# Fitting a Minibinder to a Bacterial Helix-Turn-Helix Protein

Let's begin with the surface our binder covered: a patch of helices and connecting loops on a bacterial HTH cro/C1-type domain-containing protein. It mixed positively charged side chains with polar and hydrophobic ones.

Here is the target: MIRCHLARLMGERKMKISDVLRETGLSRNTVTLMYKESAQKIDIEALDKLCRLFECEVADMLEFTDVQG

And here is the starting minibinder, 92 residues long: NSPAFQAQADEFMNMDFGQAVLGSKALKLAVKKEAKRIKKKAKKVIKKYRKKVKGLKEGSPAFNKIFNKFMSELDDLMAEVEAIVMEAEANQ

Every structure and binding outcome here came from computation, and nothing was measured. Each candidate was built from, and compared with, the best one so far, which I'll call the working design. The start had no reliable predicted placement on the target.

## 1. Q19V and E82R

The first candidate paired Q19V, in a binder loop, with E82R, a charge reversal in helix 3. Neither original residue had contacts we could trust. Honestly, the mutant looked like a step backward in the prediction. Its placement was also uncertain, so the structure offered no explanation, and we kept the start.

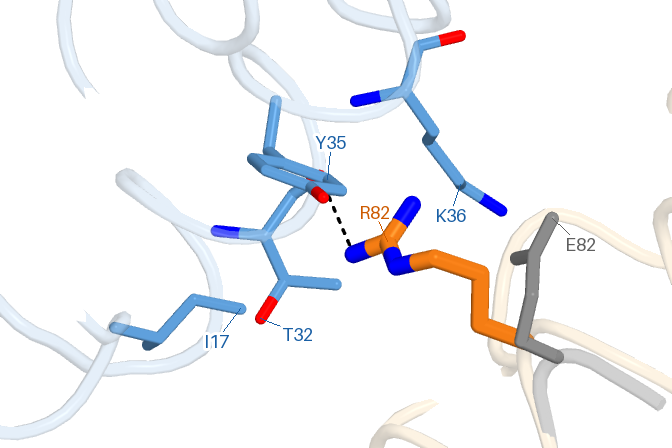
E82R is shown with the old side chain gray, the new one orange, and target Ile17, Thr32, Tyr35 and Lys36 blue. Throughout, dashed lines are the polar contacts of just the one model drawn; the discussion ignores those that don't recur across predictions.

## 2. E11G and L22H

Next, E11G removed a side chain from helix 1, and L22H made a loop position more polar. The old residues' partners were unknown. The binder bearing both was predicted to engage the target about as tightly as the working design did. It found no convincing position, and the pair was set aside.

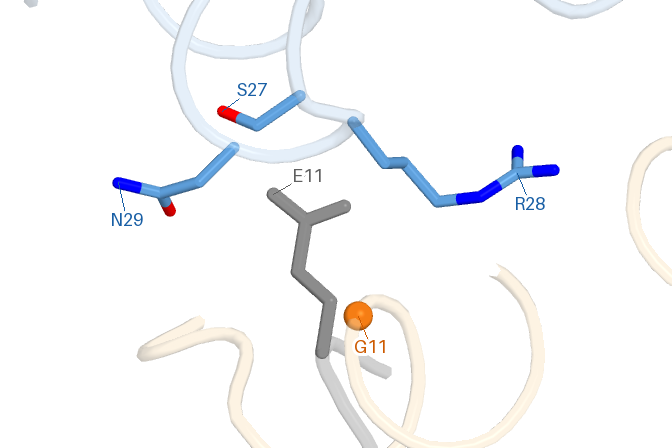
E11G appears with target Ser27, Arg28 and Asn29.

## 3. Q8E and E11G

Here E11G came with Q8E, which added negative charge to helix 1. Again we had no dependable contacts to start from. The predicted effect on binding was unfavorable. Glycine can destabilize a helix, but with two substitutions and no settled complex, I can't assign the blame.

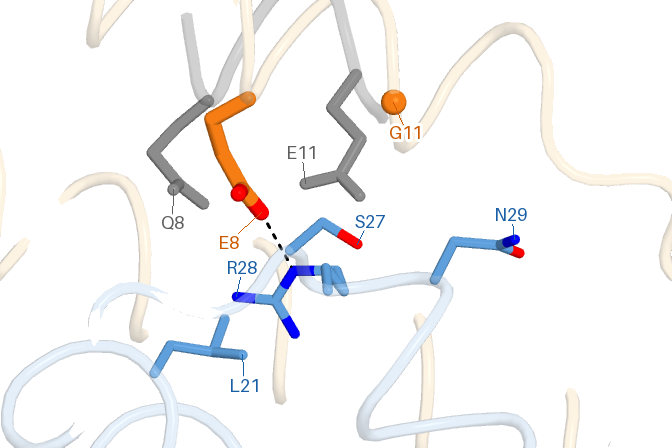
Q8E and E11G appear with target Leu21, Ser27, Arg28 and Asn29.

## 4. D75Q

D75Q replaced a helix 3 aspartate, whose partners were still undefined, with a longer, neutral amide. Frankly, the modelled mutant looked like a setback. The charge or the shorter reach may have mattered, though the placement remained too uncertain to tell.

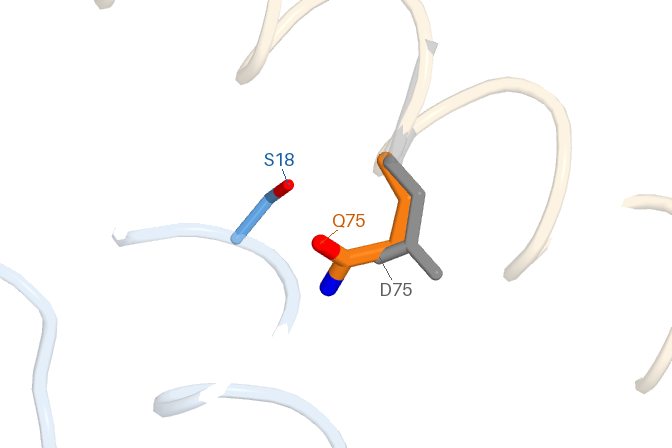
D75Q appears with target Ser18, the old binder laid onto the new pose.

## 5. N68Q

N68Q lengthened an amide side chain in helix 3 by one carbon. Asn68 had no assignable contacts. The binder bearing it was expected to engage the target less tightly than the working design did. No trustworthy interface emerged to explain why.

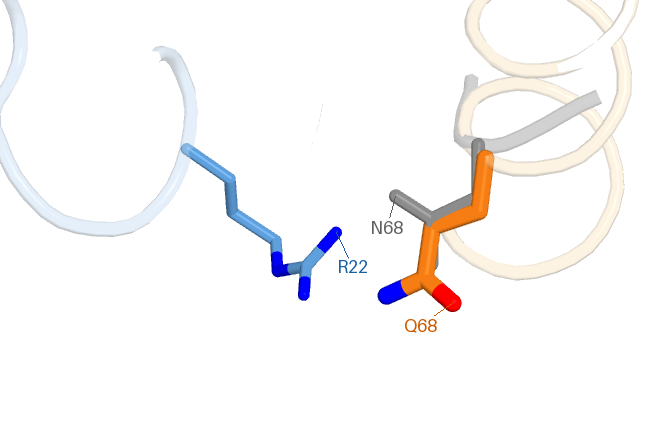
N68Q appears with target Arg22.

## 6. L74A

L74A trimmed a helix 3 leucine, also without established partners, to a methyl group. The computed verdict was unfavorable. Lost hydrophobic packing was a plausible cause, but this candidate had no clear docking position either. The start remained our working design.

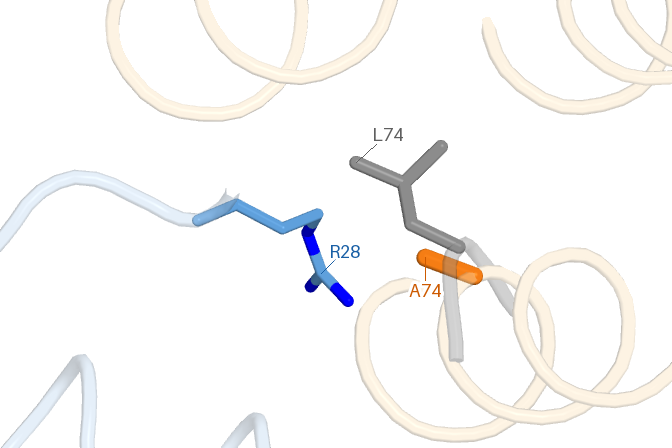
L74A appears with target Arg28.

## 7. A20L

A20L put a larger, branched hydrophobic side chain in the binder's loop, where Ala20 had no defined contacts. Honestly, the mutant looked like a large improvement in the prediction, and it became the working design.

We now had a confidently placed complex. Leu20 rested against target Thr32, Leu33 and Lys36, while its backbone hydrogen-bonded to target Ser38. Threonine's methyl group and lysine's carbon chain both offer nonpolar surface, so leucine probably anchored the loop on a patch that alanine was too short to cover.

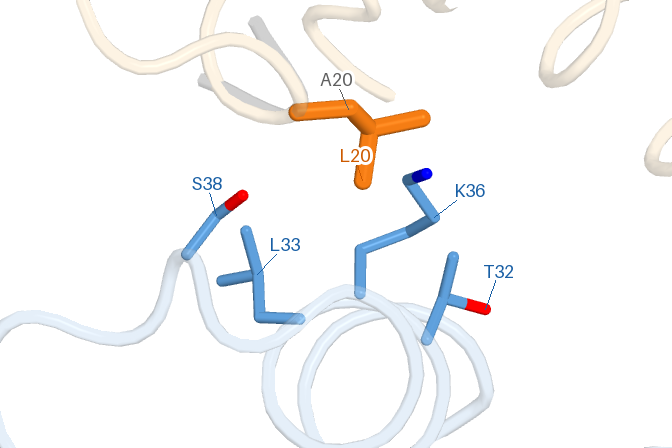
A20L appears with target Thr32, Leu33, Lys36 and Ser38.

## 8. V21I

Next door in the loop, V21I added a carbon to a valine that only grazed target Ser38. The binder bearing it was predicted to hold the target about as tightly as the working design did. Ile21 made no lasting contact, so the extra carbon apparently had little to do. Valine stayed.

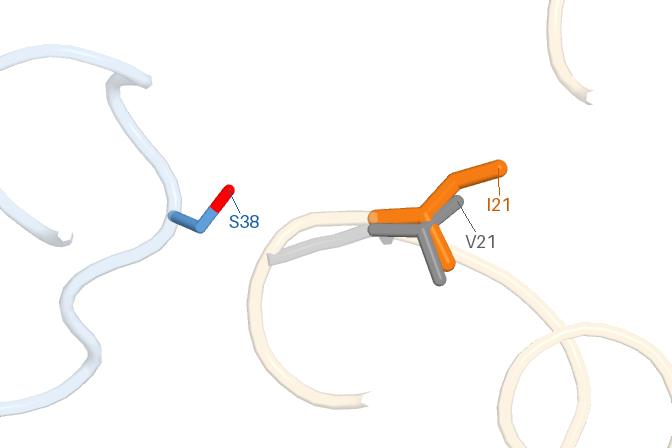
V21I appears with target Ser38.

## 9. A7K and L22H

This candidate combined A7K in helix 1 with L22H in the loop. Ala7 had no consistent partner, and Leu22 lay against target Ser38. The predicted effect was favorable, and both substitutions were carried forward.

Lys7 only brushed target Gly25, while His22 hydrogen-bonded to the backbone of target Glu37. Elsewhere, binder Gln8 gained a hydrogen bond to target Arg28, and the backbone of binder Gln19 gained one to target Ser38. In exchange, binder Glu11 lost hydrogen bonds to target Ser27 and the Asn29 backbone, and binder Asp75 lost its salt bridge with target Arg28.

Histidine's bond, impossible for a leucine side chain, may have helped, but neither substitution was tested alone. Remember that L22H with E11G had made no clear difference before the loop carried Leu20.

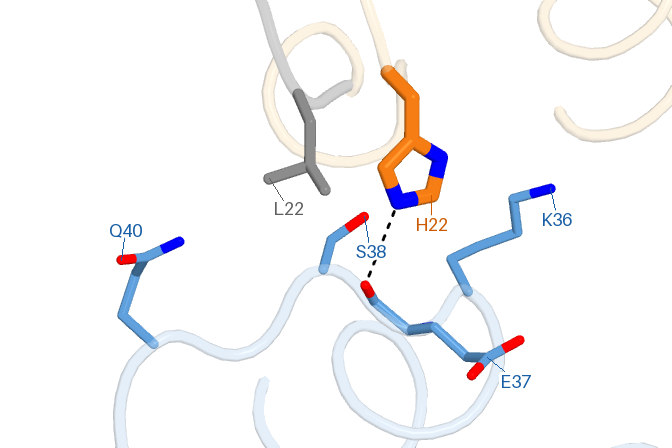
L22H appears with target Lys36, Glu37, Ser38 and Gln40.

## 10. E82A and E89D

E82A and E89D shortened two helix 3 glutamates. Glu82 leaned on target Lys36, whereas Glu89 had no regular partner. Frankly, the computed result looked like a step backward. Neither new residue kept contact with the target, and binder Gln19 lost its bond to target Ser38. Removing an acid beside a lysine seemed the likelier cause, though the pairing left that unproven.

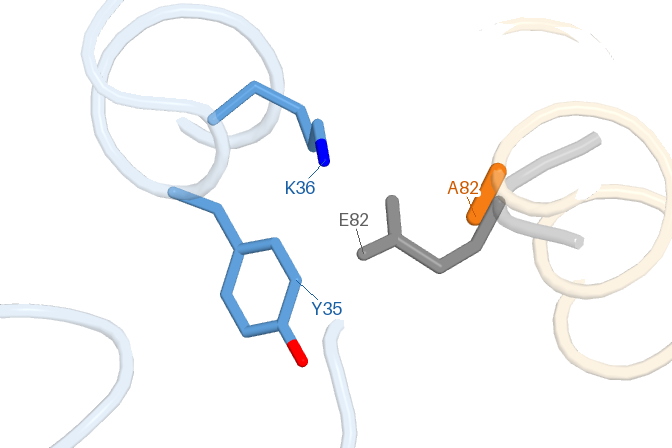
E82A appears with target Tyr35 and Lys36.

## 11. Q19Y and V21Y

Q19Y and V21Y placed tyrosines on both sides of binder Leu20. Gln19 had bonded to target Ser38 through its backbone, and Val21 had skimmed the same serine. This binder was predicted to engage the target far less tightly than the working design did.

Yet Tyr19 met target Leu33 and hydrogen-bonded to target Gln40, while Tyr21 lay on target Lys36. New contacts need not mean a better fit, and the rings may have disturbed how the loop sat.

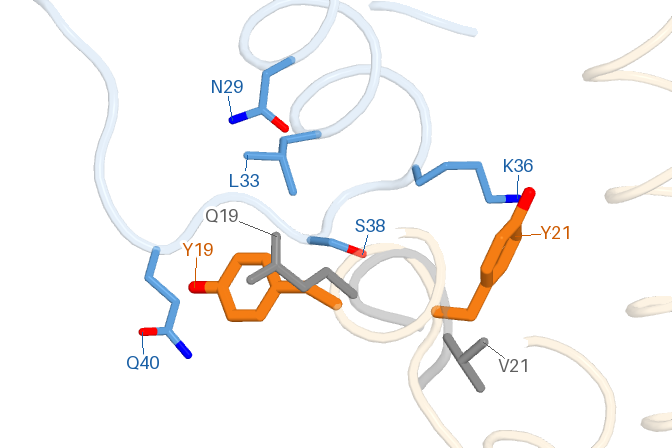
Q19Y and V21Y appear with target Asn29, Leu33, Lys36, Ser38 and Gln40.

## 12. M15Y

M15Y replaced a loop methionine nestled against target Arg28 and Thr32. The modelled effect was strongly unfavorable. Tyr15 instead contacted target Asn29 and hydrogen-bonded to Thr32. Meanwhile, binder Gln19 lost its bond to target Ser38, and binder Leu74 came off target Arg28. A rigid ring probably could not follow the surface as flexible methionine had.

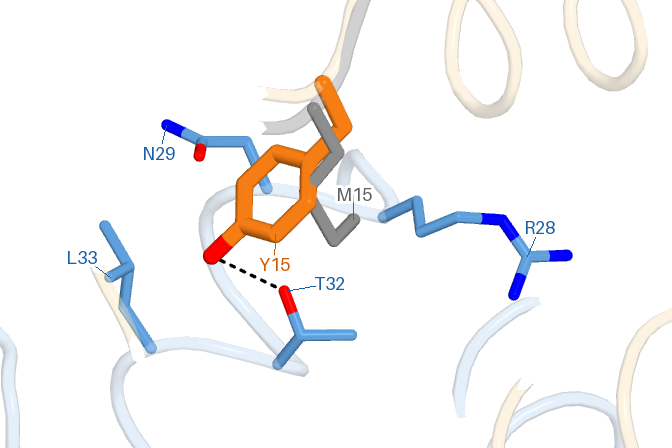
M15Y appears with target Arg28, Asn29, Thr32 and Leu33.

## 13. L20Y

L20Y changed the loop leucine, which in this working design sat against target Thr32 and Lys36. Honestly, the prediction looked like a loss of ground. Tyr20 kept both partners, reached target Leu33 and hydrogen-bonded to target Asn29. Those contacts didn't explain the decline, though a flat ring may have suited the patch less well.

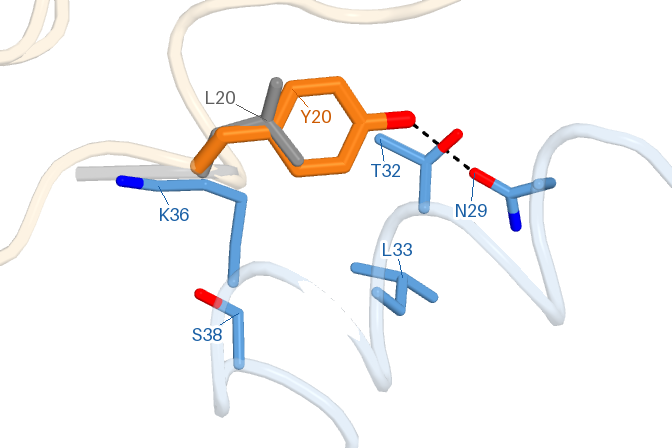
L20Y appears with target Asn29, Thr32, Leu33, Lys36 and Ser38.

## 14. E11A and V21I

Here E11A accompanied V21I. From helix 1, Glu11 lay across target Ser27 and Arg28 and hydrogen-bonded to the arginine's backbone, while Val21 grazed target Ser38. The binder bearing the pair was expected to grip far less tightly than the working design did.

Ala11 retained only the packing against Arg28, and Ile21 still just reached Ser38. Since V21I alone had been neutral earlier, I suspect the missing glutamate.

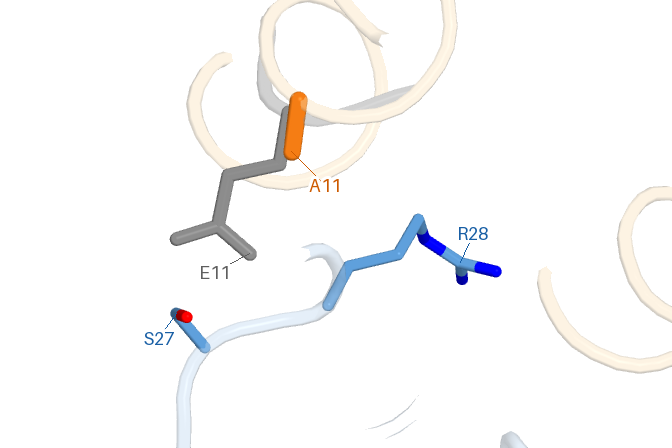
E11A appears with target Ser27 and Arg28.

## 15. I84V

I84V took one carbon from a helix 3 residue with no persistent target contact. The predicted effect was essentially none. Val84 also stayed off the interface, which probably explained the tolerance. We kept isoleucine.

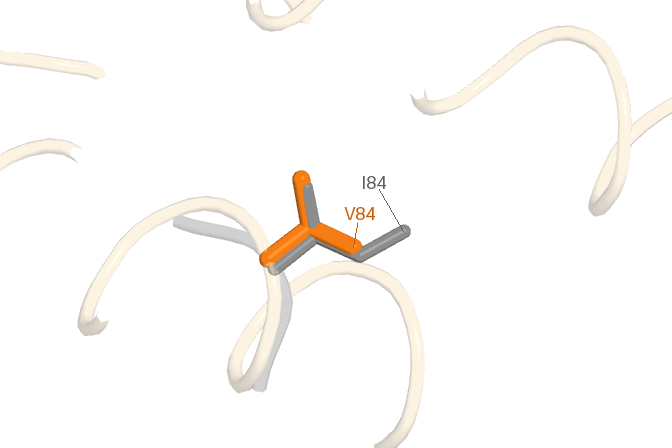
I84V appears with no target residue close enough to draw.

## 16. L20S

L20S exchanged the loop leucine on target Thr32 and Lys36 for a small polar residue. Frankly, the modelled mutant looked like a step down. Ser20 still touched Lys36, and both its backbone and binder His22 hydrogen-bonded to target Ser38. But the Thr32 contact disappeared, as did binder Gln19's bond to Ser38 and binder Glu11's packing against target Arg28. The new polar bonds apparently did not repay those losses.

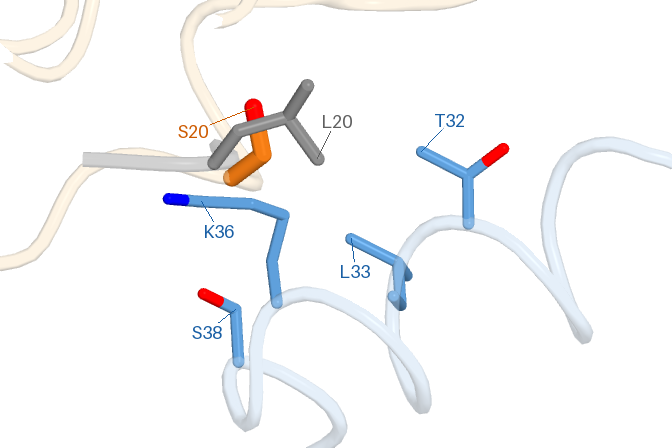
L20S appears with target Thr32, Leu33, Lys36 and Ser38.

## 17. L20F

L20F offered a purely hydrophobic ring where leucine met target Thr32 and Lys36. The binder bearing it was computed to engage the target less tightly than the working design did. Phe20 covered both residues plus target Leu33. With tyrosine also falling short, ring shape or bulk seemed a better explanation than tyrosine's hydroxyl.

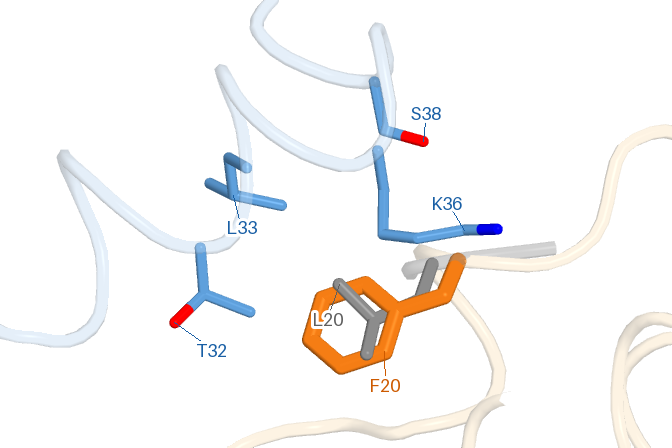
L20F appears with target Thr32, Leu33, Lys36 and Ser38.

## 18. E11T

E11T put a short, branched side chain in helix 1, where glutamate touched target Ser27 and Arg28 and bonded to the latter's backbone. The predicted effect was strongly unfavorable. The binder could no longer be placed with confidence. This single substitution suggested that glutamate's reach and hydrogen bonding helped position the binder, although threonine's poorer fit in helices may have contributed.

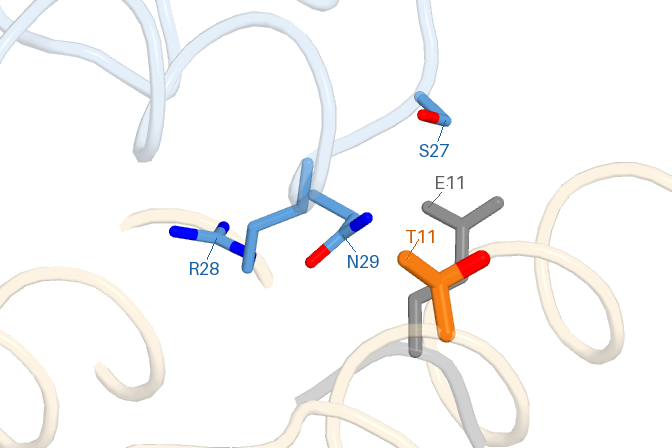
E11T appears with target Ser27, Arg28 and Asn29.

## 19. V21I and L74V

This candidate joined V21I in the loop to L74V in helix 3. Val21 brushed target Ser38, and Leu74 pressed against target Arg28. Honestly, the prediction looked like a step backward. Ile21 kept its glancing contact, but Val74 scarcely reached the arginine. Given V21I's earlier neutrality, the shorter side chain at 74 was the likelier cause.

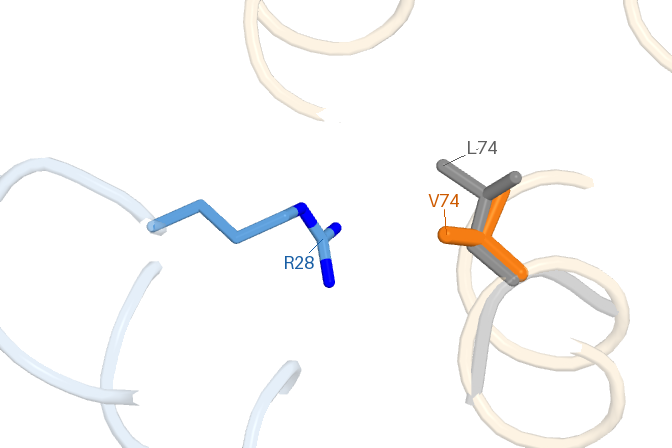
L74V appears with target Arg28.

## What this target wants from a binder

The best design overall was candidate 9, carrying A7K, A20L and L22H. It ranked far above the start and had a confident predicted interface.

Here is its sequence: NSPAFQKQADEFMNMDFGQLVHGSKALKLAVKKEAKRIKKKAKKVIKKYRKKVKGLKEGSPAFNKIFNKFMSELDDLMAEVEAIVMEAEANQ

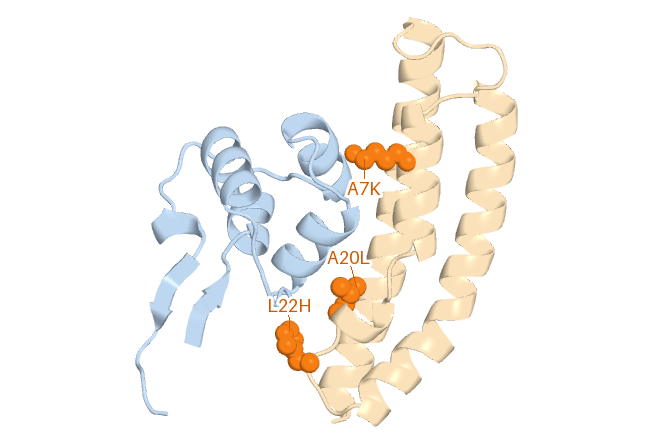
The final complex shows the target pale blue, the binder pale orange, and side chains that differ from the start as orange spheres.

So what did the predictions favor? In the binder's loop, they favored leucine at 20 against target Thr32 and Lys36, and flexible methionine at 15 against target Arg28 and Thr32. Alongside these, binder Gln19's backbone hydrogen-bonded to target Ser38, and binder His22 to the backbone of target Glu37.

Around target Arg28, they favored a long hydrogen-bond acceptor, glutamate, at binder position 11, and probably leucine's hydrophobic reach at 74. Binder Gln8 added a hydrogen bond there, and Phe12 added packing. Along helix 3, Met71 covered target Ser18 and Leu21, Asp75 touched target Lys16 and hydrogen-bonded to Ser18, and Glu82 met target Lys36. Phe12 and Met71 were never varied, so their roles rested on the model alone.

The predictions argued against small or aromatic residues at 20, tyrosine at 15 or at 19 and 21 together, and shortening Glu11, with less direct evidence against shortening Leu74 or Glu82. Overall, they favored nonaromatic hydrophobic side chains of matching length in the loop, supported by hydrogen bonds to the target's backbone.